# Side-chain chemistry of a minibinder against *Bacillus subtilis* single-stranded DNA-binding protein B

A surface built largely from β-strands asks a binder to cover nonpolar side chains without stranding the charges and backbone polar groups among them. The site studied here, on single-stranded DNA-binding protein B of *Bacillus subtilis*, poses this problem for a three-helix minibinder of 89 residues. Every structure below, like every gain, loss or lack of change in binding, is a computed estimate and not a measurement.

Target sequence: MFNQVMLVGRLTKDPDLRYTSAGAAVAHVTLAVNRSFKNASGEIEADYVNCTLWRKTAENTALYCQKGSLVGVSGRIQTRSYENEEGVNVYVTEVLADTVRFMDPKPREKAAD

Starting binder: GYVNLYDGEEAELAPYNYFLAFLRENAGRMSRRERRREIREFIRFLQRLIRQAERLLRDPGLEPGVRSFIEDLLDAYRRMLRRARRLLQ

In silico complex, binder last:
């Protein structure tokens, strides 16, 4: 019935901006979202969330973001399915982004190599 | 705020616009009582989102960019709540 997702995470790779045959911009990104708790080893694990971006959202994310960029995503969960080569249905869950906020406040410079 | 990175009213109010589309698509199949019930449930949904955003903003450890993002969402949810309440009038 109601479907809303809010995420803050880092891109796992540079956005790959593409255009459909109809000219609509699309980008698929994966966010690493840290859990709010530590595991048994004292480490913070991440959830990897697939997001689909369309139109201006896709273009702006490709323009302003790269691997490691901190972003906020507001959107909805969407599922789809396809049949794999073995004839088995595979279900994919993703976030369909309504908005993306670029939140990288400062470039981090690494120490010289 | 929210407008700095993205513009367009539809993106800001997506949950409300999806809800309006639901009401339009089902208008011929809903009584006035059923329509008002759906609006009240949407209002409660927005109120839960607002409370969640408010709780997150109490964290003193939020990065300023994250805080600003949540504040913009909270403002958008409050605007949608006002619009949803007008649907009951």
């Amino acid at each position: 019935m109601f479907n809303q997702v809010m995420l803050v995470g880092r891109l796992t790779k540079d956005p790959d901006l593409r255009y459909t045959s109809a000219g609509a911009a699309v980008a698929h990104v994966t966010l690493a979202v840290n859990r709010s708790f530590k595991n048994a080893s004292g480490e913070i694990e991440a959830d990897y969330v697939n997001c689909t971006l369309w139109r201006k959202t896709a273009e702006n994310t490709a323009l302003y973001c790269q691997k490691g960029s901190l972003v906020g995503v507001s959107g909805r969960i969407q599922t789809r399915s396809y049949e794999n080569e073995e004839g088995v249905n595979v279900y994919v869950t993703e976030v369909l982004a309504d908005t993306v906020r670029f939140m990288d406040p400062k470039p981090r410079e690494k120490a010289a190599d | 705020g929210y407008v700095n990175l993205y513009d367009g009213e539809e993106a800001e109010l997506a949950p409300y616009n999806y809800f309006l589309a639901f009401l339009r698509e089902n208008a011929g199949r809903m009584s006035r009582r059923e329509r008002r019930r759906e609006i009240r449930e949407f209002i409660r949904f927005l109120q839960r989102l607002i409370r969640q955003a408010e709780r997150l903003l109490r964290d003193p450890g939020l990065e300023p960019g994250v805080r600003s993002f949540i504040e913009d969402l909270l403002d958008a949810y409050r605007r949608m709540l006002r619009r949803a309440r007008r649907l009951l009038q």

Each mutant is made from, and compared with, the best design so far, called the incumbent. Residues belong to the binder unless assigned to the target.

## 1. L5I/Y18H/F42S

L5, in the N-terminal loop, has no steady partner. Y18 in helix 1 lies against target R76 and hydrogen-bonds to target D98, while F42 in helix 2 touches target F2. In short, L5I/Y18H/F42S is predicted to bind worse, and the starting design stays. The mutant cannot be placed reliably, but shrinking two aromatic contact residues plausibly costs buried surface.

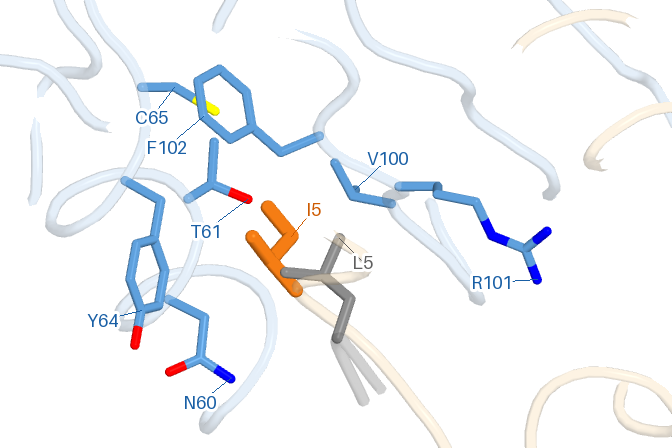
L5I near target N60, Y64, V100 and F102, with the old side chain gray, the new one orange and target residues blue. Here and below, any dashes link polar atoms that lie close in one sampled model; a bond that most other predictions lack is treated as absent in the text.

## 2. L5Q/F45S

L5 again starts without a stable contact, whereas F45 in helix 2 rests on target F2 and Q4. The takeaway for L5Q/F45S is that predicted binding holds steady, and neither mutation is kept. No dependable pose emerges, so the apparent tolerance of losing the ring remains unexplained.

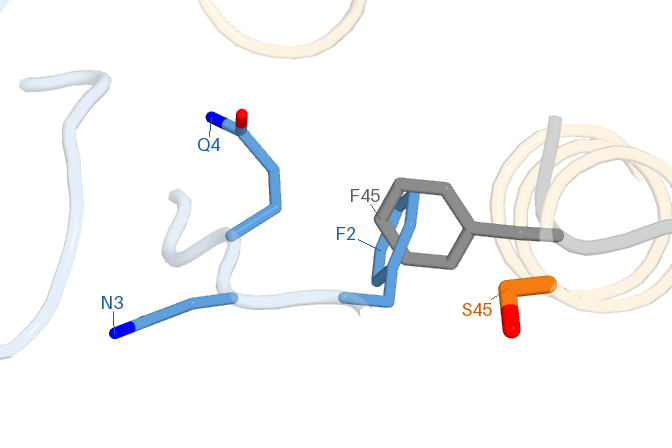
F45S beside target F2, N3 and Q4.

## 3. L73H

L73 in helix 3 touches target M6. The L73H mutant is expected to bind slightly more avidly than the incumbent, and replaces it. Histidine keeps that contact and hydrogen-bonds to target S74, which probably suits a spot where nonpolar and polar surface meet. The loop also engages: Y2 meets target M103, V3 pairs its backbone with target F102, and N4 hydrogen-bonds to target R101.

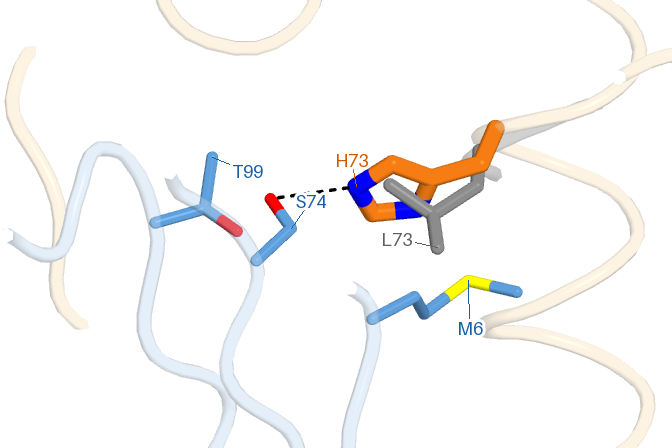
L73H with target M6, S74 and T99.

## 4. D72Y

D72 in helix 3 forms a salt bridge with target R101. The binder with D72Y is predicted to underperform the incumbent and is set aside. Its placement is uncertain, but a neutral ring cannot balance arginine's charge, so loss of the salt bridge is the likely cost.

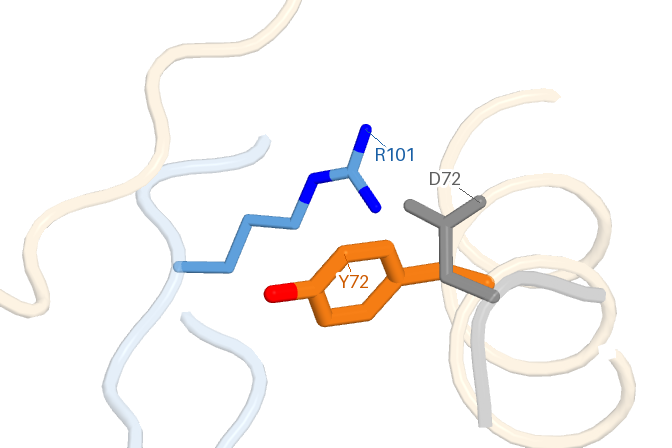
D72Y next to target R101.

## 5. D7L/E38F

Loop residue D7 lies against target K56, and E38 in helix 2 only grazes target F2. When D7L/E38F is evaluated for binding, the computed call is unfavorable, and the incumbent stands. The model offers no trustworthy pose. Removing an acid near lysine may hurt, as may leaving hydrophobic side chains exposed to water.

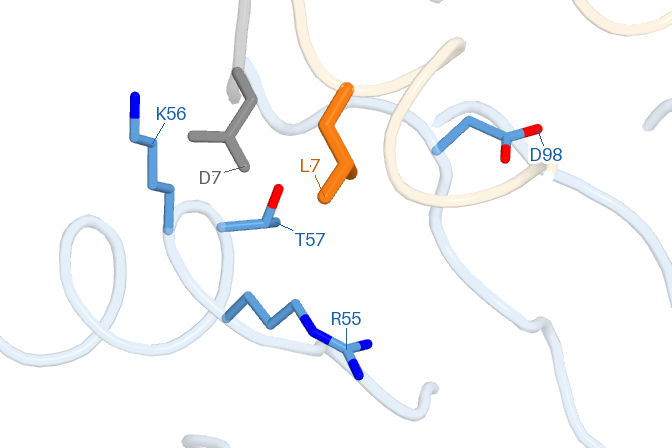
D7L near target R55, K56, T57 and D98.

## 6. E12Y/Y18R/F22Y

Along helix 1, E12 brushes target T99 and R101, Y18 contacts target R76 and hydrogen-bonds to target D98, and F22 covers target M1. In brief, E12Y/Y18R/F22Y is predicted to bind better, and all three mutations are carried forward.

Y12 hydrogen-bonds to target R101, R18 forms a salt bridge with target D98, and Y22 stays on target M1. Elsewhere, F45 regains target Q4 and Y6 leaves target V100. The new polar pairings may outweigh repulsion between R18 and nearby target R76, although no single mutation can be credited.

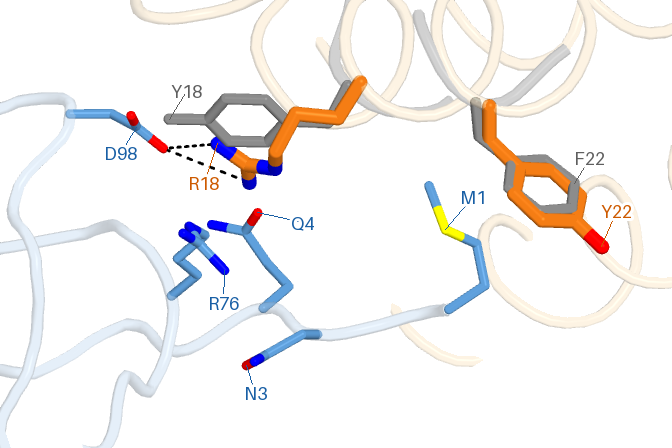
Y18R and F22Y with target M1, R76 and D98.

## 7. D72E

D72 still pairs with the charge of target R101. For D72E, the takeaway is that modelled binding holds steady, so aspartate remains. Glutamate preserves the salt bridge, while L5 trades its contacts with target N60, T61 and V100 for one with target R101. Read alongside D72Y, this suggests that charge matters more here than side-chain length.

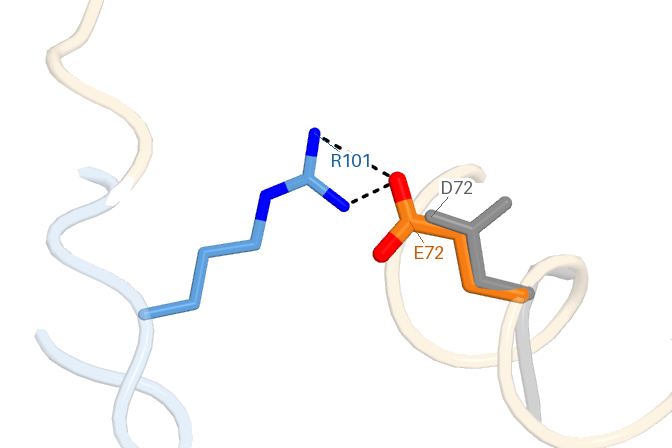
D72E beside target R101.

## 8. Y6T/E41R

Y6 in the loop leans on target T99, and E41 in helix 2 on target F2. The Y6T/E41R mutant should, by prediction, bind more avidly than the incumbent, and succeeds it.

T6 keeps the contact with target T99 and hydrogen-bonds to the backbone of target V100 through both its own backbone and its hydroxyl. R41 still touches target F2, and H73 gains a hydrogen bond to target T99. Threonine favors extended conformations and may help the loop pair like a strand, though R41 could also contribute.

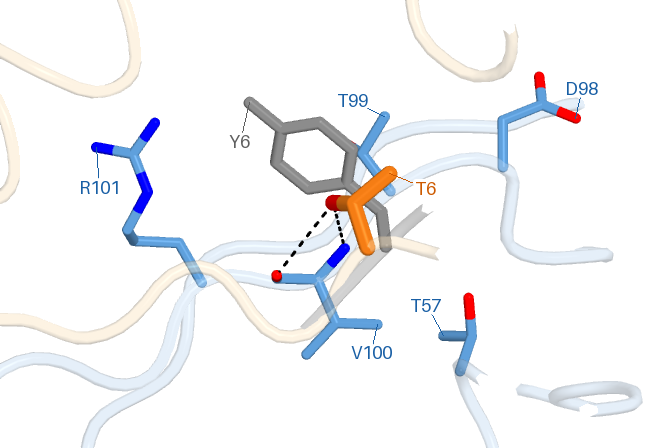
Y6T alongside target T57, T99 and V100.

## 9. N4D/H73N

Loop residue N4 makes only glancing contact with target V100 and R101. H73 touches target M6 and hydrogen-bonds to target S74 and T99. The binder with N4D/H73N roughly matches the incumbent in predicted binding and is not adopted.

D4 gains a salt bridge with target R101, which loses its hydrogen bond to Y12. N73 retains target M6 and the bond to target S74, but not that to target T99. Gains and losses may cancel.

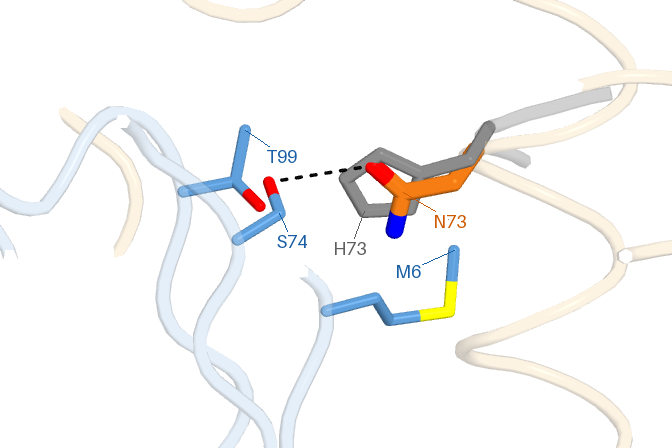
H73N among target M6, S74 and T99.

## 10. N4D/Y22F

N4 again lies at the fringe of target V100 and R101, and Y22 rests on target M1. Evaluation of N4D/Y22F returns a favorable binding prediction, making it the incumbent.

D4 forms its salt bridge with target R101, although S68 loses a hydrogen bond to that arginine. The restored F22 keeps target M1. The added charge pair is a plausible cause, now with H73 intact, but removing the hydroxyl at position 22 may also help.

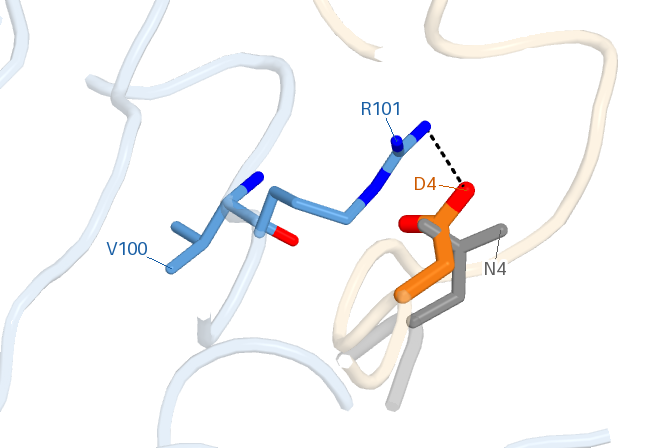
N4D near target V100 and R101.

## 11. D4Y/F45V

D4 is salt-bridged to target R101, and F45 contacts target F2. The short verdict on D4Y/F45V is that predicted binding is far worse, and both are dropped. Each new side chain touches the same partner, but the salt bridge disappears, Y2 shifts toward target D104 and P105, and V3 loses its backbone pairing with target F102. Since F45S was tolerated in an earlier background, the disturbed loop is the likelier explanation, though it is not isolated.

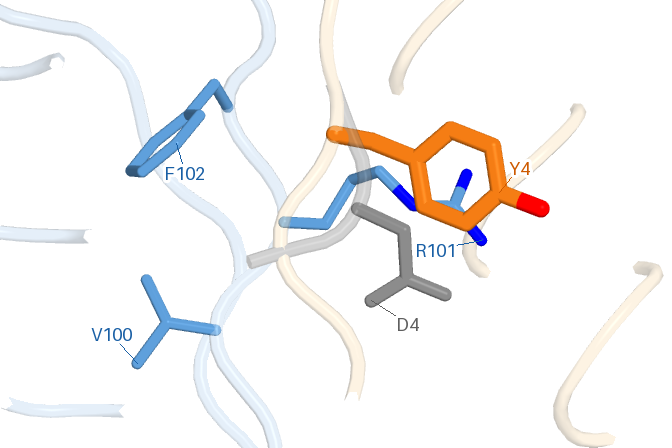
D4Y with target V100, R101 and F102.

## 12. A11T/F69E

A11 in helix 1 scarcely reaches target D98 and T99, whereas F69 in helix 3 spreads over target M6, G72, V73, R101 and M103. The takeaway for A11T/F69E is that computed binding deteriorates sharply, so the incumbent remains. No reliable complex is obtained. A carboxylate on this largely nonpolar patch is probably costly to desolvate, although A11T may share the blame.

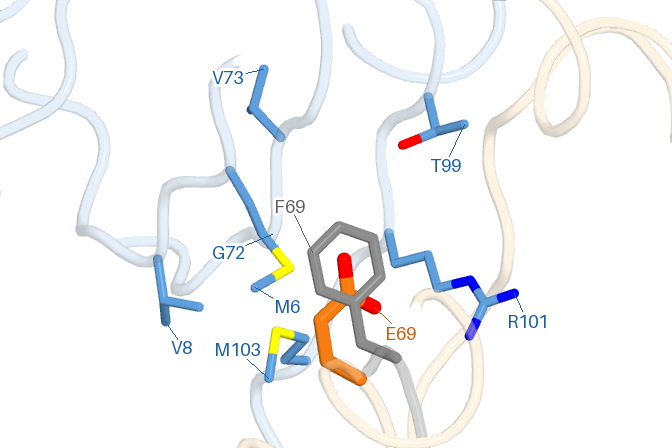
F69E near target M6, V8, G72, V73, R101 and M103.

## 13. T6V/R18E

T6 touches target T99 and bonds to the backbone of target V100, while R18 pairs with target D98 beside target R76. The T6V/R18E mutant is expected to bind less avidly than the incumbent and is discarded.

E18 finds an alternative salt bridge with target R76. V6 keeps target T99 but loses the hydrogen bonds, and V3, D4 and L5 each lose a contact, despite new bonds from L5 and S68. Valine resembles threonine in shape, so the missing hydroxyl is a reasonable suspect, with the charge reversal another.

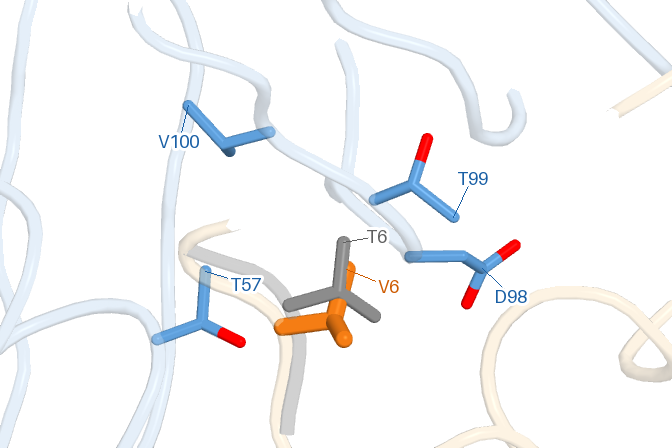
T6V beside target T57, T99 and V100.

## 14. F22E

F22 lies against target M1. The binder with F22E is predicted to underperform the incumbent by a wide margin and is not retained. E22 has no lasting partner, V3 leaves target Y64 and F102, and D4 no longer rests against target R101. New contacts, including a salt bridge from D7 to target K56, apparently fail to compensate. A ring on the methionine may help position the whole binder.

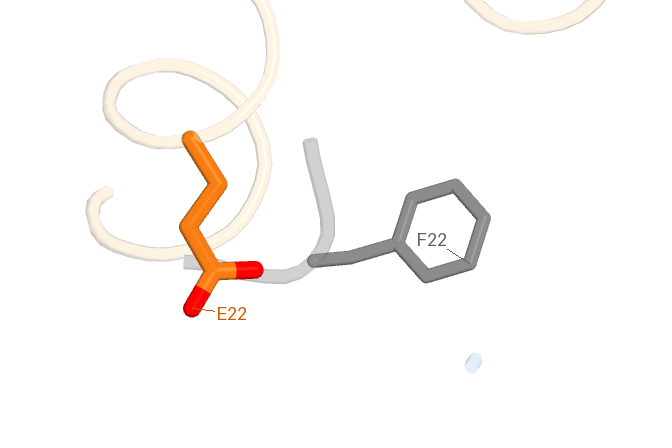
F22E, with the old binder laid onto the new pose and no target residue close enough to draw.

## 15. T6Y/F22E/R41A

T6 bonds to the backbone of target V100, F22 covers target M1, and R41 touches target F2. Assessed for binding, T6Y/F22E/R41A receives an unfavorable prediction, leaving the incumbent in place. Y6 touches target T99 without those bonds, E22 hardly reaches target M1, and A41 keeps target F2. The losses at positions 6 and 22 probably both count. New contacts, such as I70 with target M6, might explain why the decline is milder than with F22E alone.

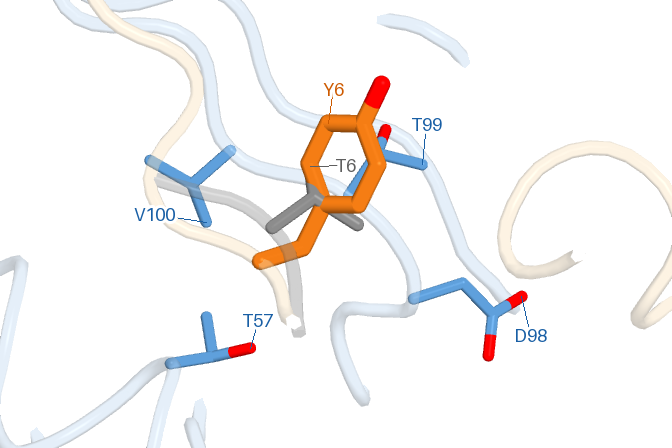
T6Y near target T57, D98, T99 and V100.

## 16. F69W/H73M

F69 occupies the patch around target M6, G72 and V73, and H73 hydrogen-bonds to target S74 and T99. Put briefly, F69W/H73M is expected to leave binding about the same, and is not kept. W69 extends to target L7, V8 and S74 but leaves target M103, while M73 touches target M6 and S74 without hydrogen bonds. Broader nonpolar contact may offset the lost polar interactions.

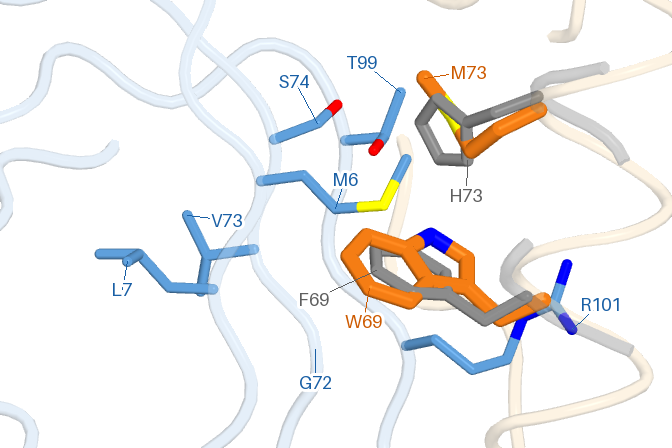
F69W and H73M with target M6, L7, V73, S74 and T99.

## 17. G1H/Y12Q/F69M

G1 skims target residues F102 to P105, Y12 touches target T99 and hydrogen-bonds to target R101, and F69 covers the patch around target M6. The takeaway for G1H/Y12Q/F69M is that predicted binding deteriorates greatly, and the incumbent stays.

H1 gains a backbone bond with target D104, and M69 keeps the partners of phenylalanine. Q12, however, is nearly disengaged, D4 loses its salt bridge, and T6 loses backbone pairing with target V100. A weakened network around target R101 could explain the decline, although methionine may also fill the patch less well than a ring.

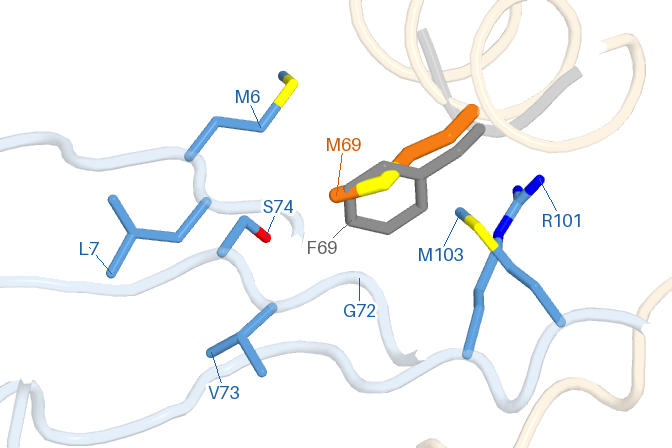
F69M among target M6, G72, V73, R101 and M103.

## What the target asks of a binder

The best design is mutant 10, which carries N4D/Y6T/E12Y/Y18R/E41R/L73H relative to the start. It is predicted to bind far better than the starting design, and its interface is modelled with confidence.

Final binder: GYVDLTDGEEAYLAPYNRFLAFLRENAGRMSRRERRREIRRFIRFLQRLIRQAERLLRDPGLEPGVRSFIEDHLDAYRRMLRRARRLLQ

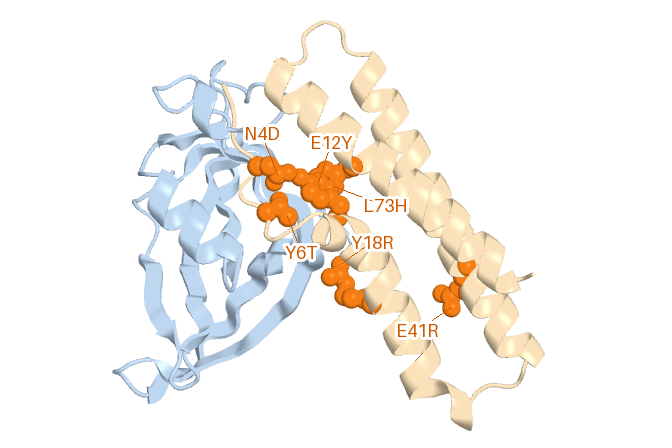
The final complex, with the target pale blue, the binder pale orange and side chains that differ from the start as orange spheres.

The predictions favor an N-terminal loop that lies along the target like an added strand. V3, L5 and T6 pair their backbones with target F102 and V100, L5 covers nonpolar surface around target Y64, and threonine at position 6 adds a hydroxyl bond. Around target R101, they favor aspartate at 4, tyrosine at 12 and either acid at 72. R18 complements target D98. Support for positions 4, 6, 12 and 18 comes only from combined mutations.

The favored nonpolar anchors are a ring at 22 against target M1 and a large aromatic at 69 near target M6, with histidine at 73 giving a slight predicted gain over leucine. F19, R41, F42 and F45 surround target F2, though their individual importance is unresolved. The predictions argue most directly against glutamate at 22 and tyrosine at 72. Less directly, they discourage an acid at 69 and changes that pull the loop away from the target strand.